Mutating an antibody Fv against Paraglaciecola 5-formyltetrahydrofolate cyclo-ligase

The target is 5-formyltetrahydrofolate cyclo-ligase from Paraglaciecola (residues written without a prefix): MHKLLGLETSQRQAIRSDYRKKRQALSSKEQSTAAHNLLKTCLTSTTLAQSKTIACYIANDGEIDPVAIIDYCWQQGKRVLLPVLHPFSKGHLLFVEYHPKSPTRKNVYGIDEPIANSTNIHTLDNIELILTPLVAFDAKGNRLGMGGGYYDRTLAPIRRDSLPTQLIGLAHTCQQTDQLLTDSWDIPLNAIATPDQFFDVS

The starting Fv (H: for heavy, L: for light, each chain numbered sequentially): VH: QVQLVQSGAEVKKPGSSVKVSCKASGGTFSSSVISWVRQAPGQGLEWMGRIVVKDGTTNYAQKFQGRVTITADESTSTAYMELSSLRSEDTAVYYCASLTLLSFSAGDIDEIWGQGTMVTVSS VL: DIQMTQSPSSLSASVGDRVTITCRASQGIDTYLAWYQQKPGKAPKLLIYDDFNLYTGVPSRFSGSGSGTDFTFTISSLQPEDIATYYCQQRGSDTWTFGGGTKVEIK

Predicted starting complex, target first:
């Protein structure tokens, strides 16, 4: 049991390392082109276009940049949310409204984030679409994040309570792998979008 | 893998300045927060300051304000720490450390340390 | 800058013992505390960040707890390879601060 669990954990960590390097190796031009094409791919499905409240993220560490999607959402009058660390529920995220004029503050790492308050926090049942970053994925919709589990813990109620919220993973094309071992707490996605392809997995 | 390789040991006279380099290999330098930490012989760790590489924001410990300057050059993936008006008490090993946020939320991090640079200040 | 008071400054314990180290911040830092291990001649190694998050590859015998101003680091069963100096570091503001360190030795 312990030996088998240790082997599975080591395999997932090796995959994280390998695929993190792949996304990190992309040039700024490759990242910019990917960001543009990602919106086009997302719009081949009606999910983004029909959603009114969308949670997204700010790209870091070579993650595919959803900036074109965020701009599209604002141009269409959609509400865009960003995750911040939950101040009281360790290992969880809150989703906070984000606008071009949103007040921000530096977090403890010096990174700007939107300021949460009682008027701009949204619960999962009020969010129609969540766009999540990932490190690796397969064609079946299995995904691998960075191992801290913040998205999986935060989004678990969507499946547990059968919420209608749709989950789309965003990735570079180079982040696709043949097959991932799943963990029981890995939240399944409804789709995965890359600059080149939309994978409907629902 | 990200690695941090620091410049070599230096011997300096009191009143002079030292500039230690910290070169990152790997693709995440622009996403990093680079800290500088020193340790005098037989003493504890002392945080000096940091730079947020993406926007150039710096923060310095009050003790070093006015003597330390931290910079980053994205084109060479190199951070620098310059300490001026050196005194014998500045004799220490100087470390750089890179903290990379693996997601916007800062819940997942990667942290890498350089090997350290000995700076000796003697007359 | 936020001051960190770490205690004890040193301790000796037997293999298998539970070891506890404490840090107190001069003002509230929520859960933004890290714990480091350092062996002679080597750079510090991150063990725990944000109070309770075990850094990748760190054995589960290491743990942290606390919030606000009072924090505790625990080694549940001391091993020979745990001989080192341990430091807390607050990250609750834009300037960070280490505690004074705790030297851990085997009896």
């Amino acid at each position: 049991m312990h030996k088998l669990l240790g082997l599975e954990t080591s395999q997932r960590q090796a995959i994280r390392s390998d695929y993190r390097k792949k996304r990190q190796a992309l040039s700024s031009k490759e990242q910019s082109t990917a960001a543009h094409n990602l919106l086009k791919t997302c719009l081949t499905s009606t999910t983004l276009a029909q959603s009114k409240t969308i949670a997204c993220y700010i790209a870091n560490d070579g993650e595919i940049d959803p900036v074109a999607i965020i701009d599209y959402c604002w141009q269409q009058g959609k509400r865009v949310l960003l995750p911040v660390l939950h101040p009281f529920s360790k290992g969880h995220l809150l989703f906070v409204e984000y606008h071009p004029k949103s007040p921000t503050r530096k977090n403890v790492y010096g990174i700007d984030e939107p300021i949460a308050n009682s008027t701009n926090i949204h619960t999962l049942d009020n969010i129609e679409l969540i766009l999540t970053p990932l490190v690796a994925f397969d064609a079946k919709g299995n995904r691998l994040g960075m191992g801290g589990g913040y998205y999986d813990r935060t989004l678990a109620p969507i499946r547990r309570d059968s919420l209608p919220t749709q989950l789309i993973g965003l990735a570079h094309t180079c982040q696709q792998t043949d097959q991932l071992l799943t963990d029981s707490w890995d939240i399944p996605l409804n789709a995965i979008a890359t600059p080149d392809q939309f994978f409907d997995v629902s | 893998q990200v690695q941090l390789v620091q410049s070599g040991a230096e011997v300096k006279k009191p009143g002079s300045s030292v500039k230690v380099s910290c070169k990152a290999s790997g693709g995440t330098f622009s996403s990093s927060v680079i800290s500088w930490v020193r340790q005098a012989p037989g003493q504890g760790l002392e945080w000096m300051g940091r730079i947020v590489v993406k926007d150039g924001t710096t923060n310095y410990a009050q003790k070093f304000q006015g003597r330390v300057t931290i910079t980053a050059d994205e084109s060479t993936s190199t951070a620098y720490m310059e300490l001026s008006s050196l005194r014998s008490e500045d004799t220490a090993v100087y470390y750089c450390a890179s903290l990379t946020l693996l997601s916007f939320s800062a819940g997942d991090i990667d942290e890498i340390w350089g090997q350290g640079t000995m700076v000796t200040v003697s007359s | 800058d936020i001051q960190m008071t770490q205690s004890p400054s040193s301790l000796s314990a037997s293999v298998g013992d539970r070891v506890t180290i404490t840090c107190r911040a001069s003002q509230g830092i929520d859960t933004y505390l890290a714990w480091y291990q350092q062996k002679p001649g080597k750079a510090p190694k991150l063990l725990i960040y944000d109070d309770f998050n075990l850094y990748t590859g760190v054995p589960s015998r290491f743990s942290g707890s606390g919030s606000g101003t009072d924090f505790t680091f625990t080694i549940s069963s001391l091993q020979p390879e745990d001989i080192a100096t341990y430091y807390c570091q607050q990250r609750g503001s834009d300037t960070w601060t280490f505690g004074g360190g705790t030297k851990v030795e085997i009896k």

All structures and binding changes here are computed predictions, not lab measurements.

1. L:T95S removes a methyl group from a CDR-L3 threonine that has no consistent contact with the target. The mutation leaves predicted binding essentially unchanged and is not kept. Serine makes no lasting contact either, so the interface probably has little use for this side chain.

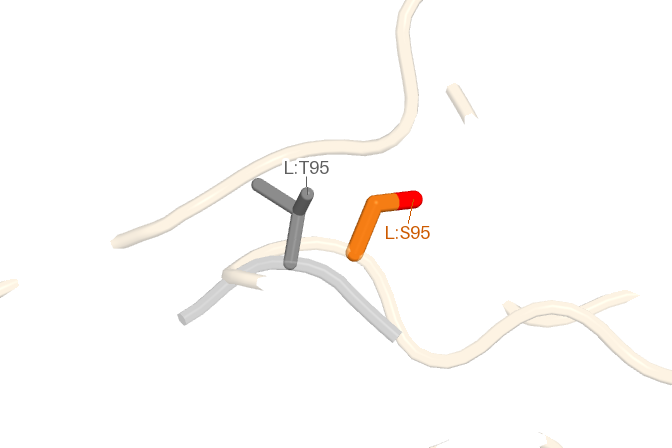
L:T95S, with no target residue near enough to draw; close-ups show old side chains in gray, new ones in orange and target residues in blue. In every panel, a dashed line is a polar contact in that particular model; the text goes by what most predictions agree on, which may be fewer bonds.

2. H:S103K puts a long, positive side chain in CDR-H3, where serine only grazes E63. The binder bearing it is predicted to engage the target far less tightly than the working design does, and is dropped. No reliable binding pose emerges. Lysine might seem a natural partner for E63, but there may be too little room for it.

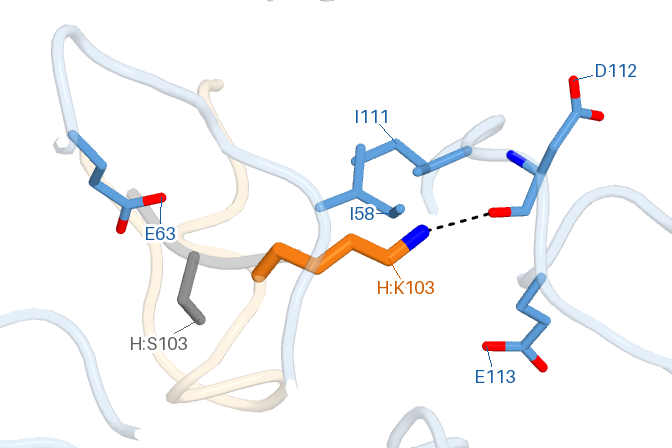
H:S103K with target residues I58, E63, I111, D112 and E113.

3. H:L101Y/H:F104E/H:A106V/L:Y32K alters CDR-H3 and CDR-L1. H:L101 lies against Y109 and I111, H:F104 against I58, L82, E113 and P114, H:A106 against Y109, and L:Y32 against V108. The variant shows poorer predicted binding and is set aside. H:Y101 keeps the leucine's contacts, but the pose shifts: H:V106 meets L93 and Y151, L:K32 brushes L85, and H:E104 forms a salt bridge with R23 while sitting near the like-charged E63. Packing is also lost between H:D110 and R20, and between L:W96 and Y109. Placing a carboxylate among P133, L134, V135 and M146 is plausibly costly, though no single mutation can be blamed.

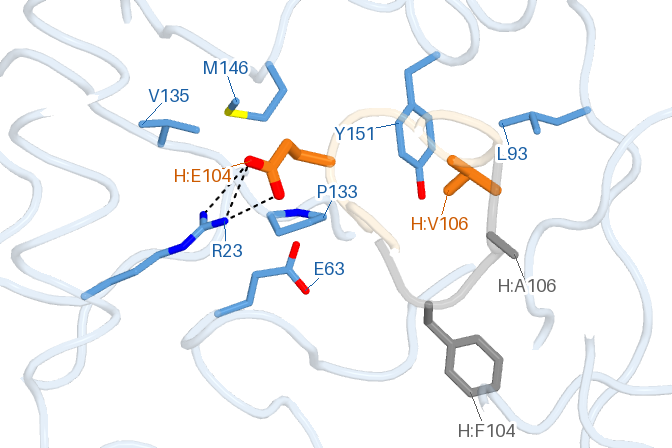
H:F104E/H:A106V, with the old binder overlaid on the new pose, among R23, E63, L93, P133, M146 and Y151.

4. H:A106G deletes the methyl group that rests on Y109. This leaves modelled binding about the same, and alanine stays. Glycine only skims Y109 and H:F104 loses P114, while H:T28 gains a hydrogen bond to D61 and L:Y32 reaches L85. These small changes may cancel out.

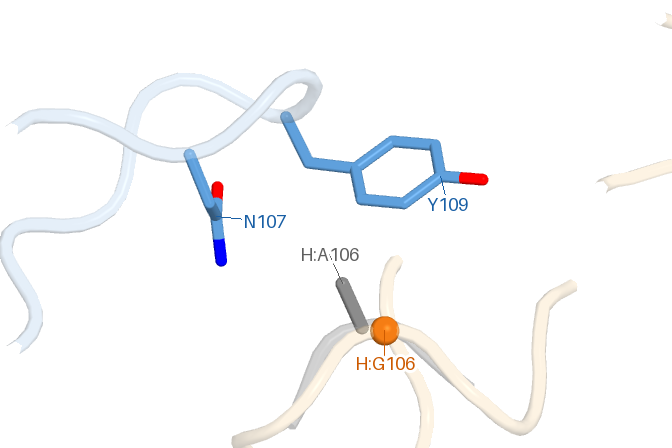
H:A106G beside target residues N107 and Y109.

5. H:K54Y/H:L99I/H:L101H/H:L102Y changes a CDR-H2 lysine with no stable contact and three CDR-H3 leucines. H:L99 touches Y109, H:L101 touches Y109 and I111, and H:L102 sits against R20, D61 and M146. This candidate is expected to bind far less tightly than the working design, which stands. It cannot be placed on the target with confidence. Reshaping all three leucines may spoil their hydrophobic fit, but the individual effects are unknown.

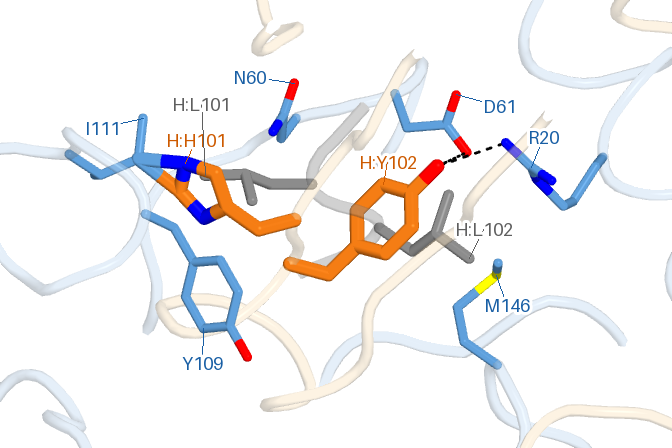
H:L101H/H:L102Y with target residues R20, N60, D61, Y109, I111 and M146.

6. H:S31Q lengthens a CDR-H1 residue that hydrogen bonds to N60. The variant shows roughly unchanged predicted binding and is not carried forward. Glutamine keeps that bond, leans on N60 and bonds to the backbone of A59 and D61, while H:T28 settles against D61. The added bonds may only repay the cost of desolvating and ordering a flexible side chain.

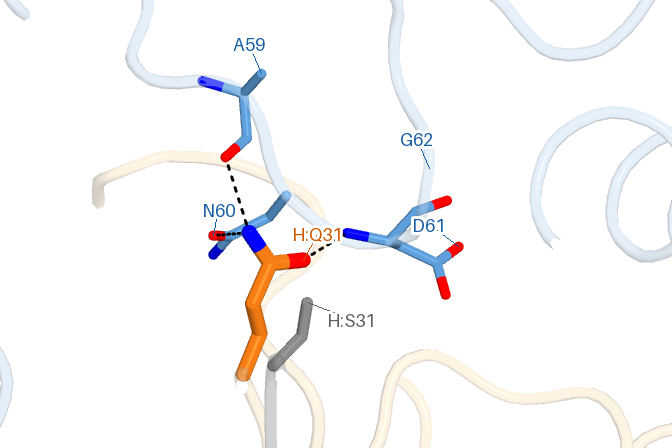
H:S31Q beside target residues A59, N60, D61 and G62.

7. H:S31R/H:S103E/H:S105N/H:G107S enlarges four small residues. H:S31 bonds to N60, and the others make only light contact: H:S103 with E63, H:S105 with L85 and L93, and H:G107 with L85 and Y150. The combination greatly weakens predicted binding and is discarded. There is no trustworthy pose to inspect. H:E103 could crowd the site or repel E63, though the other mutations may contribute.

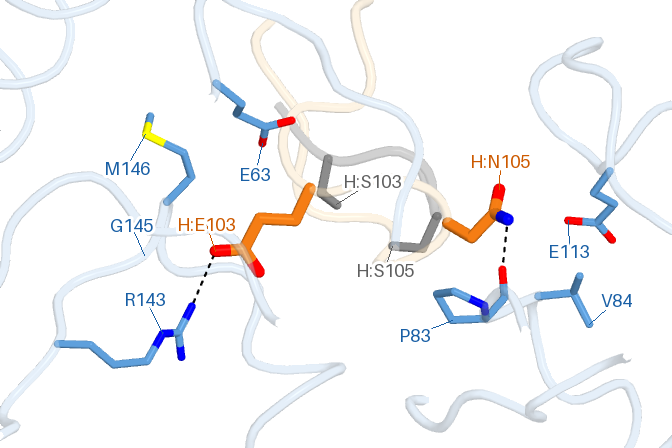
H:S103E/H:S105N with target residues E63, P83, V84, E113, R143 and M146.

8. H:S103Y/H:G107V/L:F52Q/L:T56N adds bulk at the CDR-H3 positions grazing E63, L85 and Y150. In CDR-L2, it replaces a phenylalanine lying against K90 and a threonine brushing Q13. The binder bearing these is modelled to engage far less tightly than the working design, and is not kept. Its placement is too uncertain to assign contacts. Crowding at H:103 would fit this result along with candidates 2 and 7, although only lysine is tested alone.

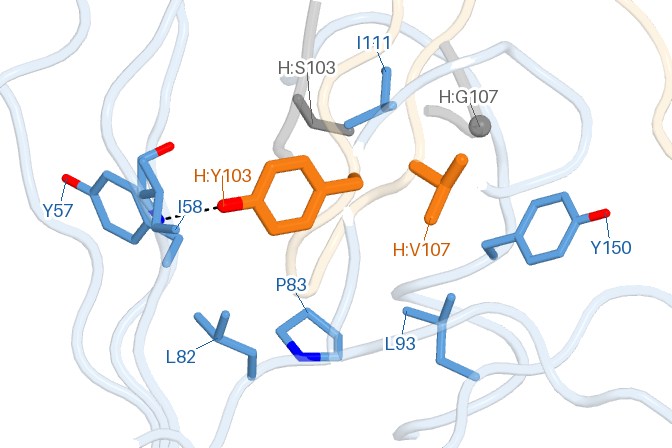
H:S103Y/H:G107V with target residues Y57, I58, L82, P83, L93, I111 and Y150.

9. H:S103G/H:A106M/H:G107E/L:D30E replaces the serine near E63, the alanine on Y109, the glycine near L85 and Y150, and a CDR-L1 aspartate with no regular partner. The variant shows better predicted binding and becomes the working design. H:G103 lightly touches E63 and P133, H:M106 reaches I58 and N60, H:E107 lies against Y150, and L:E30 remains without a partner. Meanwhile H:F104 leaves I58, E113 and P114 for F95, I130 and T132. Glycine may let the loop seat that ring in a more hydrophobic spot, but the credit belongs to the set as a whole.

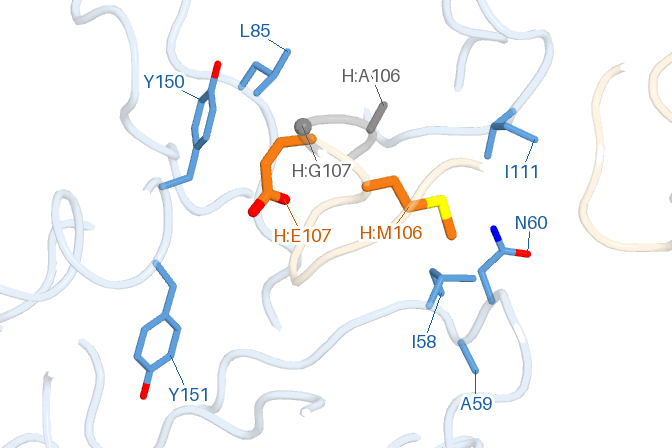
H:A106M/H:G107E with target residues I58, N60, L85, I111, Y150 and Y151.

10. H:L102V/H:D108Y/L:T31D/L:F52N changes the leucine on R20, D61 and M146, and the aspartate that touches M146 and bonds to the G148 backbone. Both light-chain residues rest on K90, with L:F52 also on G91. The mutations leave computed binding about level and are not adopted. H:Y108 contacts M146, G148 and Y150 and bonds to the backbone from G148 to Y150. K90 gains a salt bridge from L:D31 and a hydrogen bond from L:N52, but loses its bridge to L:D51. H:V102 no longer reaches R20, and H:S31 and H:T100 lose contacts with D61. Gains and losses appear to balance.

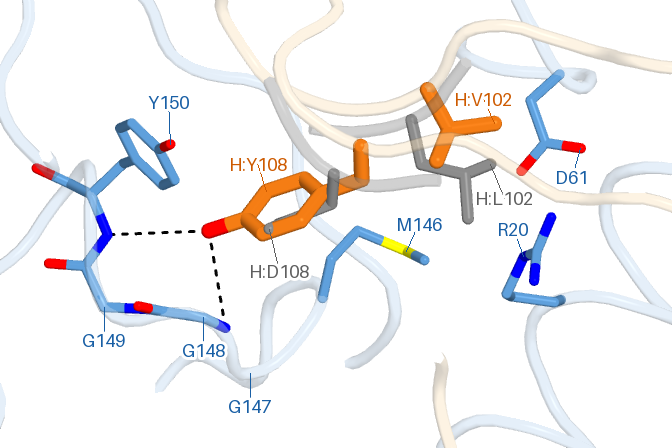
H:L102V/H:D108Y with target residues R20, D61 and M146 through Y150.

11. H:S105G removes a side chain that, in the working design, sits against P83 and L93. The binder bearing it is predicted to engage the target more tightly, and takes over as the working design. Glycine only brushes those residues, but the H:G103 backbone gains a hydrogen bond to E63. This gain traces to one mutation, probably because extra backbone freedom or reduced bulk lets the loop settle better.

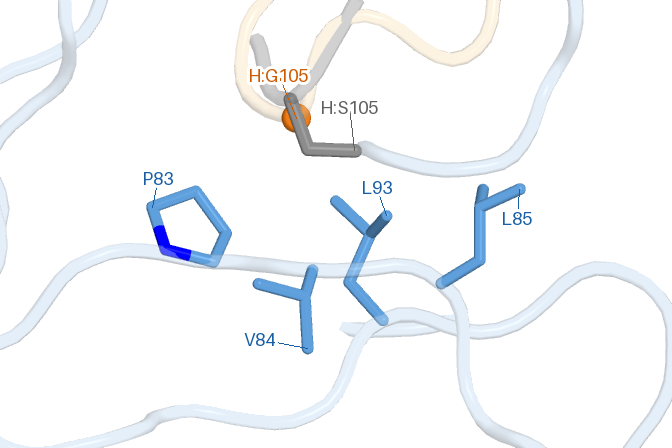
H:S105G beside target residues P83, V84, L85 and L93.

12. H:L102F/H:M106G/H:D110E/L:D94S swaps the leucine on R20, D61 and M146, the methionine on I58, N60 and I111, the aspartate paired with R20, and a CDR-L3 residue without stable contacts. The variant shows much the same predicted binding, so the working design stays. H:F102 keeps the leucine's partners and adds N60, while H:E110 keeps the salt bridge but approaches the negative D61. Neither H:G106 nor L:S94 holds a contact. Elsewhere H:R50 gains Y109, H:F104 loses Y151, and H:D108 loses its bond to G148. The methionine seems dispensable, at least alongside these changes.

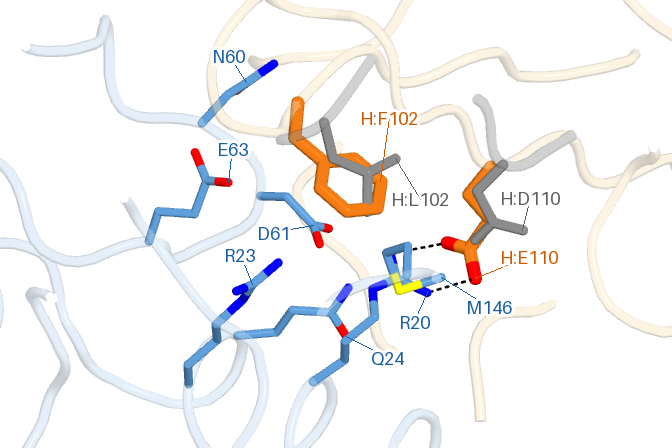
H:L102F/H:D110E with target residues R20, R23, Q24, N60, D61, E63 and M146.

13. H:R50Y/H:L101N/L:N53F/L:W96S touches several loops. H:R50 and L:W96 bond to the V108 backbone, L:W96 and H:L101 press on Y109, H:L101 also meets I111 and N60, and L:N53 bonds to Y150. The set sharply weakens predicted binding and is rejected. With no credible pose, the cause is uncertain, but stripping both hydrophobic cover and hydrogen bond donors from around V108 and Y109 is a likely contributor.

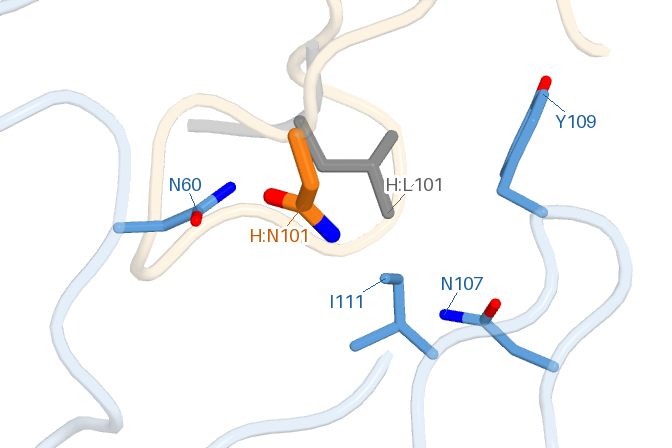
H:L101N, overlaid on the earlier design's pose, with target residues N60, N107, Y109 and I111.

14. L:S93A removes the hydroxyl from a CDR-L3 serine that just grazes V108. The binder bearing it is expected to engage less tightly than the working design, so serine stays. Alanine grazes V108 too, and the contacts do not explain the loss.

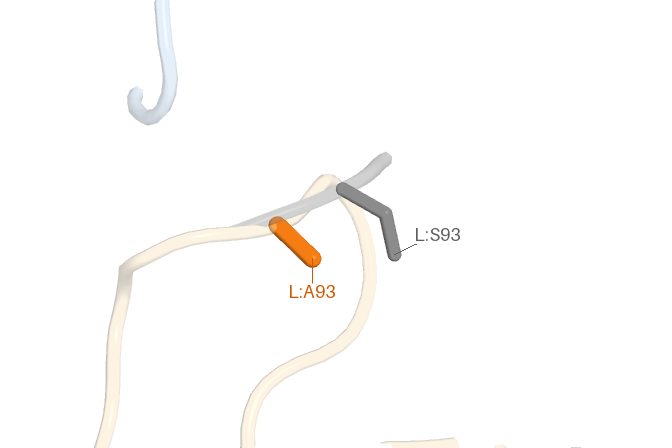
L:S93A, with no target residue near enough to draw.

The best design overall is candidate 11, which carries H:S103G/H:S105G/H:A106M/H:G107E/L:D30E. Its predicted binding is far better than that of the starting Fv, with moderate confidence in the modelled interface.

Its sequence: VH: QVQLVQSGAEVKKPGSSVKVSCKASGGTFSSSVISWVRQAPGQGLEWMGRIVVKDGTTNYAQKFQGRVTITADESTSTAYMELSSLRSEDTAVYYCASLTLLGFGMEDIDEIWGQGTMVTVSS VL: DIQMTQSPSSLSASVGDRVTITCRASQGIETYLAWYQQKPGKAPKLLIYDDFNLYTGVPSRFSGSGSGTDFTFTISSLQPEDIATYYCQQRGSDTWTFGGGTKVEIK

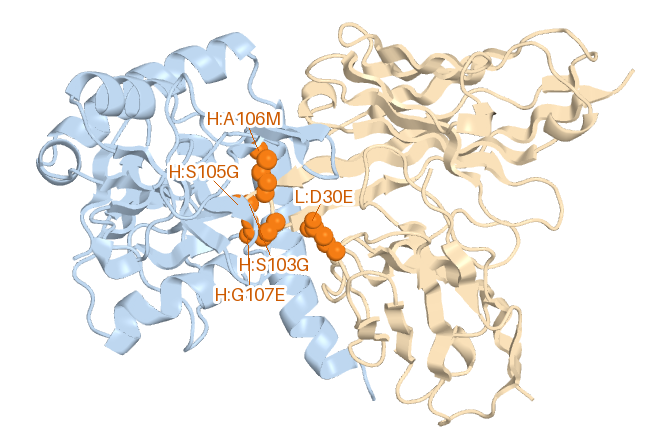
The whole final complex, with the target pale blue, the binder pale orange and side chains that differ from the start as orange spheres.

Against this target, the predictions favor an interface led by CDR-H3, with a hydrophobic ring flanked by glycines. H:F104, between H:G103 and H:G105, nestles among P83, L93, F95, I130, T132, P133 and Y151. A second nonpolar patch has H:L99, H:L101 and L:W96 around Y109, supported by hydrogen bonds from H:R50 to the V108 backbone and from L:D50 to Y109. Acidic side chains meet the target's basic ones (H:D110 with R20, H:D55 with K106, L:D51 with K90), while polar H:S31 and L:N53 bond to N60 and Y150.

There appears to be latitude at H:102, where valine and phenylalanine both pass in combination with other mutations, and at H:106 and H:108. The predictions argue against a large side chain at H:103 and against alanine at L:93. Less certainly, since the evidence comes from grouped mutations, they disfavor a charge at H:104 and polar replacements for the hydrophobic residues around Y109. Extra hydrogen bonds alone do not reliably improve predicted binding, whereas both improvements include a new glycine next to H:F104.